Designing a minibinder against queuine tRNA-ribosyltransferase

The target is queuine tRNA-ribosyltransferase from Nitrososphaerota.

Target sequence: MKPLPLNPEEKIRHHIDALFGTGIYNILTIHHSTKDFSFEYSRRTGRIKNFSIKNQLVATLRTDGGLALTIFGATEFLGNERFRENCVIPTEEALPFVRQGRSLFCKHVEWCGSNVKVGSDVAIVDEWRVVAVGRALIGCNHMKNYHKGIAVKVREGIKSPREL

Starting binder: GLTDDEINFLNGEALFLKEAAEARASKGDPEKFAEVKREARGSLEDLKFYFGDLSPEFARLIDEFQKIYDALDKDQ

The two are predicted to dock like this:
């Protein structure tokens, strides 16, 4: 029996594809050399904490095993058409607020991807551009049926002030 | 019954209070504390943005939530 190699690229591929769909990771290798991939590790757990490409953070691995995408990371994944199933499209009315980093209410969800479930990391998109990233608080099946409550807790919009 | 604004405010309040409680429970884990505190800050800013000017009662409650948030860094 051959032991499994400890390869951070293989680990992050499994995480990305498990969360966002089979084959989603591969878009990164189409546009970037894997020599430009870098990983920071948690001192506490020894697990991958941050994944970057040429010093641009793609995602943080959360302590619960999920991924917190950056706007850069989500933008890269959006190059794969299948990533659309992890996205939410807001109404035009809500776009300025979401761009500033305000959360998106159910009443302002125009469309949502079928892979969006409670706790999913999602990209909020306007046409083919990521305008914010965050976590779904309700599943896609319920977003369009509910007109009350927060659908996506936004972590960062393209016009957000930087948080330190 | 409750109005739509009241329901949405209660939803945002519950989220903020849950995040604030989680941050307090995470004081032994600096990385998790920082992560959840940022989430609580975002929820508080959402409440201010969407509800801060809708009624004096919402404004008063948001002021109390700000005090809860500010206290997260205090050592107890």
């Amino acid at each position: 029996m051959k032991p499994l190699p400890l390869n951070p690229e293989e680990k992050i591929r499994h995480h990305i594809d498990a969360l966002f769909g089979t084959g989603i990771y591969n878009i990164l290798t189409i546009h970037h050399s894997t020599k430009d991939f870098s990983f920071e590790y948690s001192r506490r757990t020894g697990r991958i904490k941050n994944f970057s490409i040429k010093n641009q953070l793609v995602a943080t691995l959360r302590t619960d095993g999920g991924l917190a995408l950056t706007i850069f990371g989500a933008t890269e994944f959006l190059g794969n058409e299948r990533f659309r199933e992890n996205c939410v499209i807001p109404t035009e009315e809500a776009l300025p607020f979401v761009r500033q980093g305000r959360s998106l209410f159910c009443k302002h969800v125009e469309w949502c991807g079928s892979n969006v479930k409670v706790g999913s990391d999602v990209a909020i998109v306007d046409e083919w551009r990521v305008v914010a990233v965050g976590r779904a608080l309700i599943g896609c099946n319920h977003m369009k049926n509910y007109h009350k409550g927060i659908a996506v807790k936004v972590r960062e919009g393209i016009k957000s002030p930087r948080e330190l | 019954g409750l109005t739509d604004d009241e329901i949405n405010f209660l939803n945002g309040e519950a989220l903020f209070l849950k995040e604030a409680a989680e941050a307090r429970a995470s004081k032994g884990d600096p990385e998790k504390f920082a992560e959840v505190k940022r989430e609580a800050r975002g929820s508080l800013e959402d409440l201010k943005f969407y509800f801060g000017d809708l009624s004096p009662e919402f404004a008063r409650l948001i002021d109390e939530f700000q005090k809860i948030y500010d206290a997260l860094d205090k050592d107890q």

All structures and changes in binding described here are computed predictions, and none has been checked by measurement.

What happens when the binder has tyrosine in place of Leu15, aspartate in place of Glu45 and asparagine in place of Asp46? Leu15 rests on target Leu137, Glu45's backbone hydrogen-bonds to target Arg102, and Asp46 forms a salt bridge with that arginine and hydrogen bonds with target Ser103. Computed binding goes down sharply from the start, and the binder cannot be placed reliably. Losing Asp46's charge is one plausible cause. As with every step that brings no improvement, the swaps are dropped.

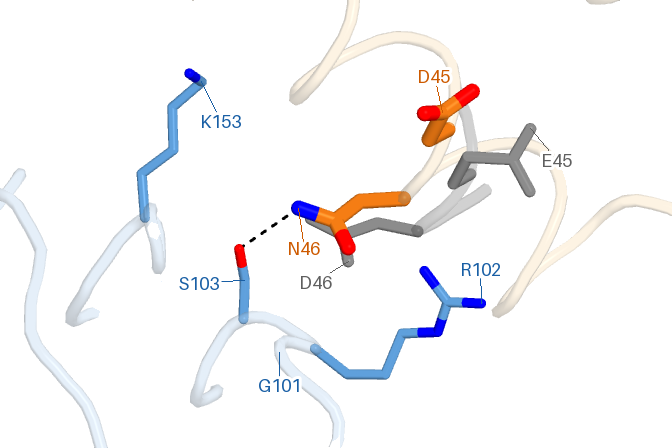
Asparagine in place of Asp46 and aspartate in place of Glu45 near target Arg102 and Ser103, with old side chains gray, new ones orange and target residues blue. Dashes in these pictures mark polar contacts in a single prediction; the text counts only contacts that most of the models share.

How does the binder fare with glutamine in place of Leu15, asparagine in place of Lys32 and tryptophan in place of Glu39? Leu15 meets target Leu137, Lys32 grazes target Thr63, and Glu39 pairs with target Arg135. It ranks far worse than the start, with no dependable pose. Removing a nonpolar contact and a salt bridge together may be responsible.

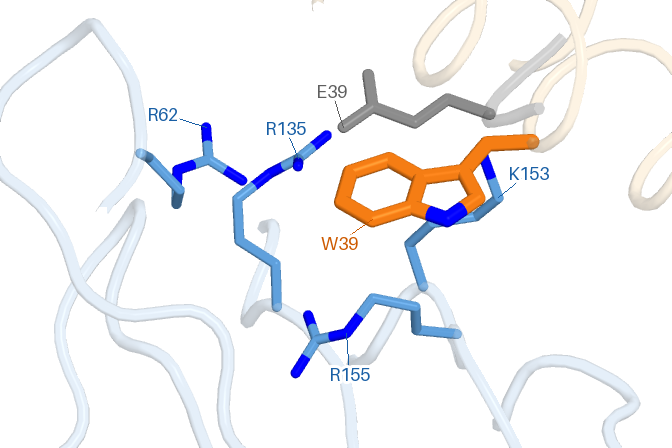
Tryptophan in place of Glu39, overlaid on the earlier pose beside target Arg62, Arg135 and Lys153.

What about phenylalanine in place of Leu15, alanine in place of Asp29 and leucine in place of Arg41? The originals contact the target's Leu137, Arg44 and Glu163, respectively, the last two through salt bridges. This is a much poorer predicted binder than the start. Its position is uncertain, though neither alanine nor leucine could keep those charge pairs.

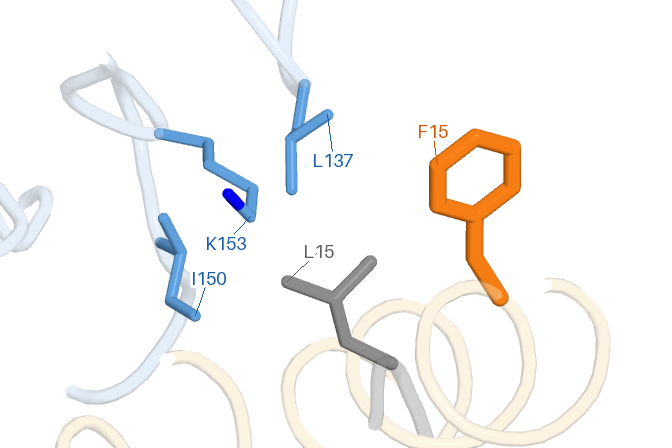
Phenylalanine in place of Leu15, near target Leu137 and Ile150.

What follows from proline in place of Glu19, lysine in place of Glu39 and arginine in place of Glu45? The first two glutamates pair with target Lys153 and Arg135, and the third bonds through its backbone to target Arg102. The modelled interaction gets much weaker, and no trustworthy complex emerges. The new positive charges probably repel this basic surface, and proline may distort the binder's first helix.

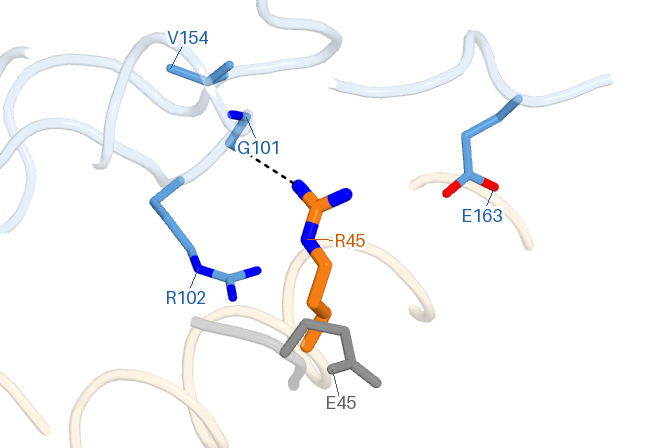
Arginine in place of Glu45, near target Arg102 and Glu163.

How do leucine in place of Ile7, aspartate in place of Glu39 and alanine in place of Glu45 perform? Ile7 lies against target Lys148, Glu39 pairs with target Arg135, and Glu45's backbone meets target Arg102. The variant ranks about the same, so the start remains the best design so far. Leu7 and Ala45 preserve their predecessors' contacts. Asp39 keeps a backbone bond to target Lys153 but loses the salt bridge, which suggests that this bridge is dispensable.

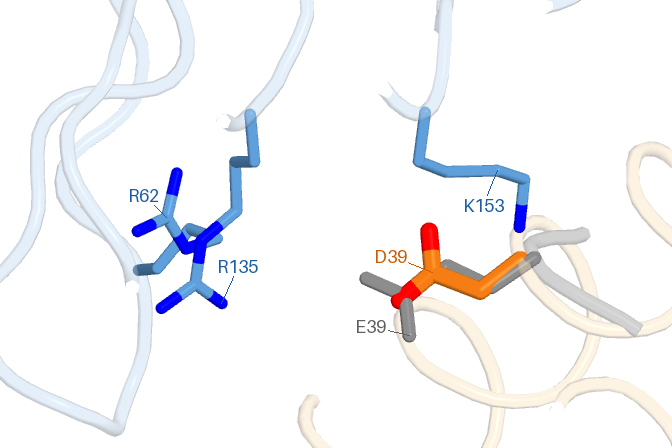
Aspartate in place of Glu39, with target Arg62, Arg135 and Lys153.

What comes of histidine in place of Asn11, glutamate in place of Ser43 and tryptophan in place of Phe51? Asn11 and Ser43 hydrogen-bond to target Ile150 and Lys153, while Phe51 leans on target Phe105. Computed binding goes down steeply. His11 and Trp51 retain those partners, but Glu43 only brushes the target, and binder Arg41 loses its salt bridge. The larger side chains may disturb a close fit.

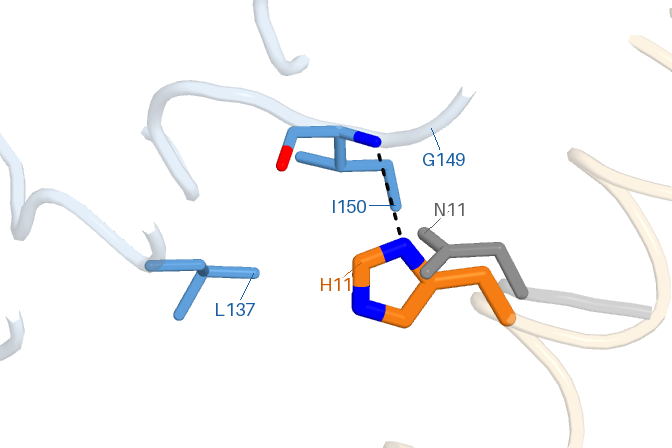
Histidine in place of Asn11, beside target Gly149 and Ile150.

What if the binder carries leucine in place of Asp29, histidine in place of Glu31 and aspartate in place of Phe51? The two original acids pair with target Arg44 and Lys49, and Phe51 touches target Phe105. These swaps are expected to hurt greatly. No reliable pose is found, perhaps because two charge pairs and an aromatic contact go at once.

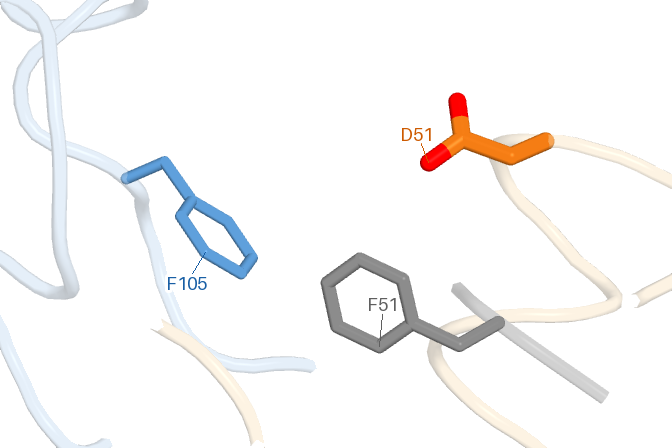
Aspartate in place of Phe51, superimposed on the earlier pose next to target Phe105.

Where do methionine in place of Arg38, lysine in place of Glu45 and leucine in place of Phe49 lead? Arg38 skims target Glu163, Glu45's backbone bonds to target Arg102, and Phe49 covers target Phe97 and Arg102. The design ranks far worse than the start. Leu49 no longer reaches target Phe97, Lys45 loses the backbone bond, and binder Asp46 loses its salt bridge. New bridges to target Arg47 suggest that the binder has shifted.

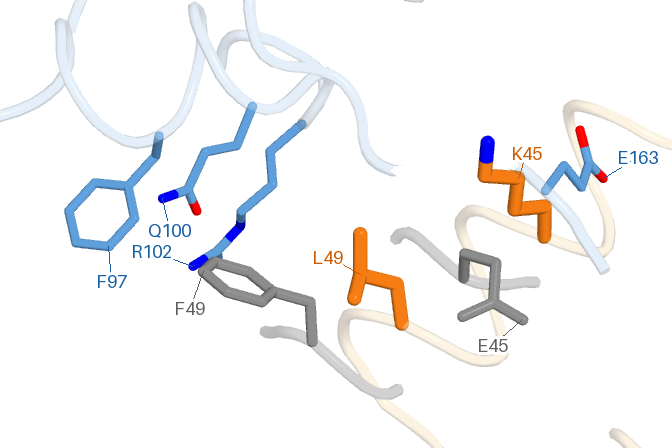
Leucine in place of Phe49 and lysine in place of Glu45, with target Phe97, Arg102 and Glu163.

What is the effect of tyrosine in place of Glu35, glutamate in place of Asp46 and histidine in place of Tyr50? Glu35 lightly touches target Arg62 and Thr63. Asp46 and Tyr50 both engage target Arg102 and Ser103, and Tyr50 also meets target Phe105. The modelled interaction gets far weaker, leaving the binder's placement unclear. Glutamate keeps the charge at position 46, so length may matter there, but either other swap could be responsible.

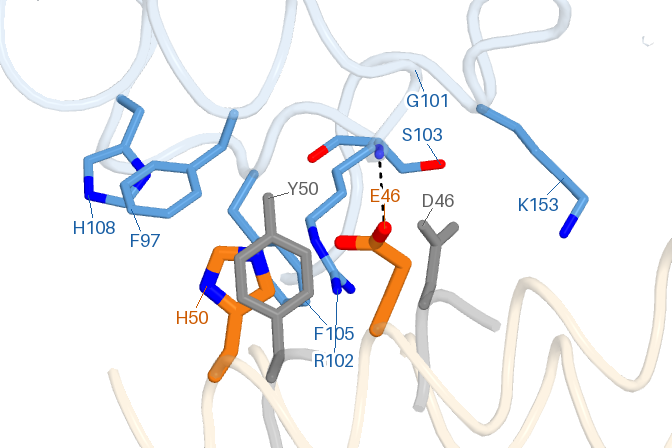
Glutamate in place of Asp46 and histidine in place of Tyr50, near target Arg102, Ser103 and Phe105.

How about glutamate in place of Asp29, glutamine in place of Gly42 and isoleucine in place of Phe51? Asp29 pairs with target Arg44, Gly42 just reaches target Arg102 and Lys153, and Phe51 contacts target Phe105. The result is a far poorer predicted binder without a dependable pose. There may be little room for a side chain at position 42.

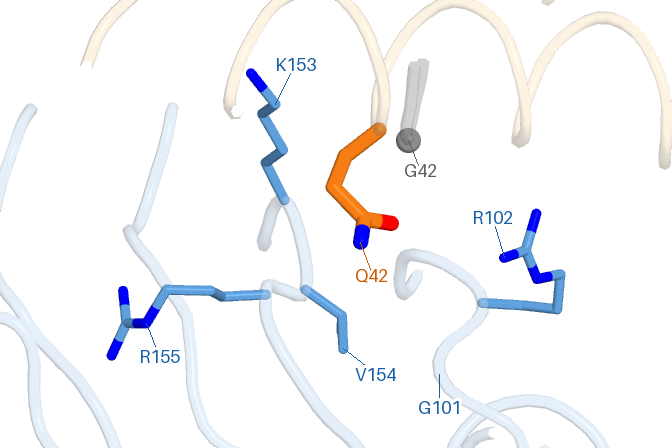
Glutamine in place of Gly42, near target Arg102 and Lys153.

What do valine in place of Leu15, arginine in place of Lys32 and aspartate in place of Glu39 bring? Leu15 sits on target Leu137, Lys32 hardly reaches target Thr63, and Glu39 pairs with target Arg135. Computed binding goes up, and all three swaps carry forward in the best design so far. Arg32 lies against target Thr63 and pairs with target Asp64, despite the nearby positive charge of target Arg62. Asp39 now pairs with that arginine, while Val15 makes only light contact. The new salt bridges may explain the gain, although no swap is tested alone.

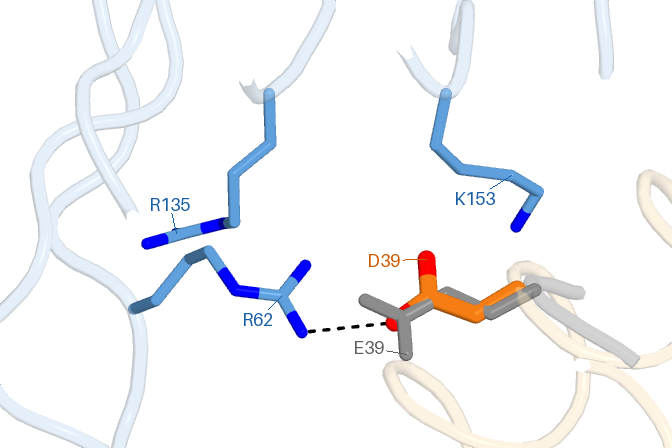
Aspartate in place of Glu39, shown among target Arg62, Arg135 and Lys153.

How does this design respond to leucine in place of Ile7, alanine in place of Gly12 and alanine in place of Glu45? Ile7 contacts target Lys148, Gly12 grazes target Ile150, and Glu45 now has both a backbone bond and a salt bridge to target Arg102. The variant ranks better and becomes the best design so far. The three positions keep their contacts apart from that bridge, so contacts do not explain the gain. Alanine's preference for helices might stiffen the binder.

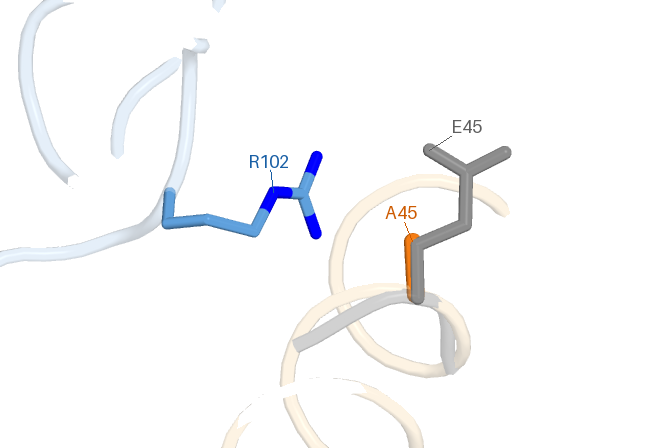
Alanine in place of Glu45, beside target Arg102.

What happens with tryptophan in place of Asp4, valine in place of Asn11 and leucine in place of Glu35? Asp4 brushes target Lys148, and Asn11 bonds to the backbone of target Ile150. Glu35 by now pairs with target Arg62 and hydrogen-bonds to target Thr63. The modelled interaction gets much weaker than in the best design so far. Trp4 settles against target His147 and Lys148, but Val11 loses the hydrogen bond and Leu35 makes no lasting contact. The lost polar bonds probably outweigh the added packing.

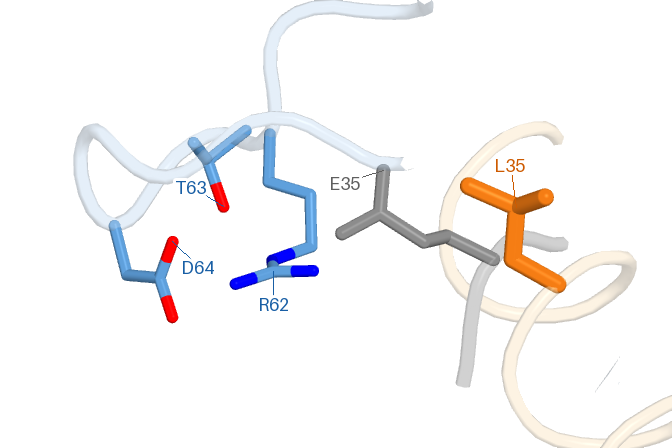
Leucine in place of Glu35, with target Arg62, Thr63 and Asp64.

What about aspartate in place of Glu6, glycine in place of Ala14 and alanine in place of Asp63? None of these binder residues touches the target consistently. Computed binding is essentially unchanged, and the swaps are not kept. The replacements also stay off the target, which likely explains the tolerance, although binder Glu35 loses some contact with target Thr63.

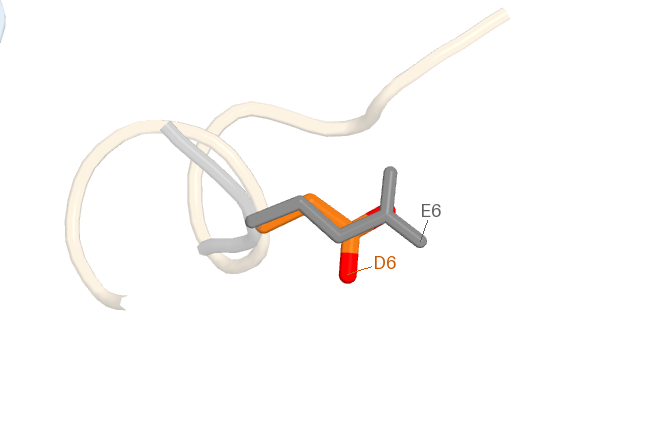
Aspartate in place of Glu6, with no target residue near enough to draw.

What results from glutamine in place of Glu31, threonine in place of Asp46 and histidine in place of Phe49? Glu31 now hydrogen-bonds to target Ser42, Asp46 holds target Arg102 and Ser103, and Phe49 rests on target Phe97 and Arg102. The design ranks far worse and cannot be positioned with confidence. As in earlier steps, disturbing the residues around target Arg102 appears costly.

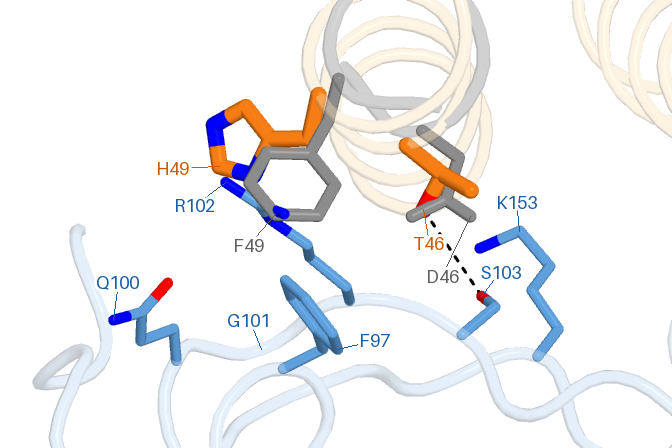
Threonine in place of Asp46 and histidine in place of Phe49, near target Phe97, Arg102 and Ser103.

How do leucine in place of Asp29, proline in place of Glu35 and arginine in place of Phe49 fare? Asp29 and Glu35 pair with target Arg44 and Arg62, and Phe49 lies over target Phe97 and Arg102. Together the swaps are expected to hurt badly, and the pose is uncertain. Proline may disrupt the binder's second helix, while Arg49 could repel target Arg102.

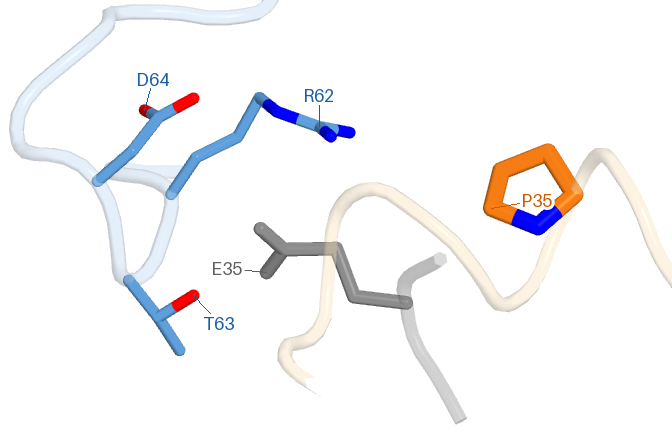
Proline in place of Glu35, laid over the earlier pose beside target Arg62, Thr63 and Asp64.

What comes of lysine in place of Arg32, tyrosine in place of Asp39 and aspartate in place of Ser43? Arg32 and Ser43 hydrogen-bond to target Thr63 and Lys153, and Asp39 pairs with target Arg62. This is a much poorer predicted binder than the best design so far. Asp43 gains a salt bridge to target Lys153 as binder Glu19 loses its own. Lys32 has no stable contact, and neither Tyr39 nor binder Glu35 pairs with target Arg62, so the collapse of that network is a likely cause.

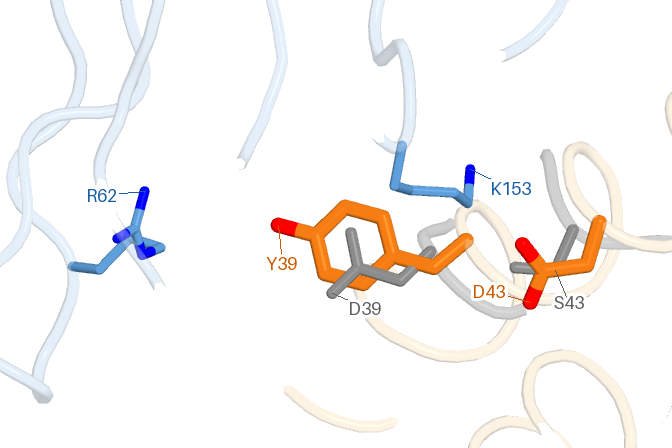
Tyrosine in place of Asp39 and aspartate in place of Ser43, with target Arg62 and Lys153.

The best design overall carries Leu7, Ala12, Val15, Arg32, Asp39 and Ala45. It ranks far better than the start, and its interface is predicted with confidence.

Final binder: GLTDDELNFLNAEAVFLKEAAEARASKGDPERFAEVKRDARGSLADLKFYFGDLSPEFARLIDEFQKIYDALDKDQ

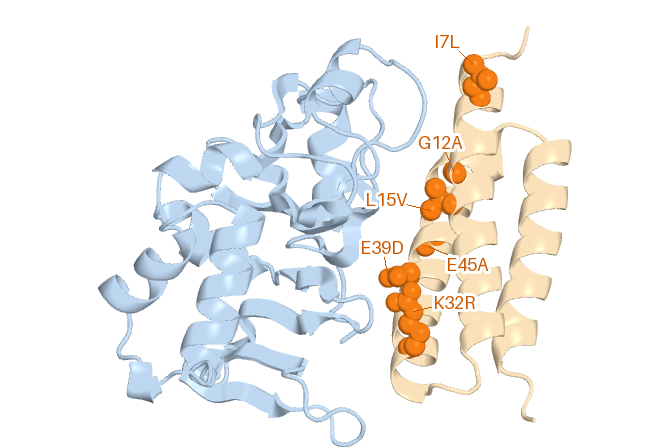
The whole final complex, with the target pale blue, the binder pale orange and side chains that differ from the start as orange spheres.

Because the swaps come in groups, preferences at single positions are inferences. The predictions favor a short acid at binder position 46 for target Arg102 and Ser103, with aromatic Phe49, Tyr50 and Phe51 covering the patch around target Phe97 and Phe105. They also favor acids facing the target's positive charges: Glu19 toward target Lys153, Asp29 toward target Arg44, and Glu35 and Asp39 toward target Arg62. The binder's Asn11, Arg32 and Ser43 supply hydrogen bonds, while modest nonpolar side chains suit positions 7 and 15 and alanine suits 12 and 45. The predictions disfavor prolines in the binding helices, bulky replacements at 15, 39 or 42, acids at 43, and positive charges at 39, 45 or 49.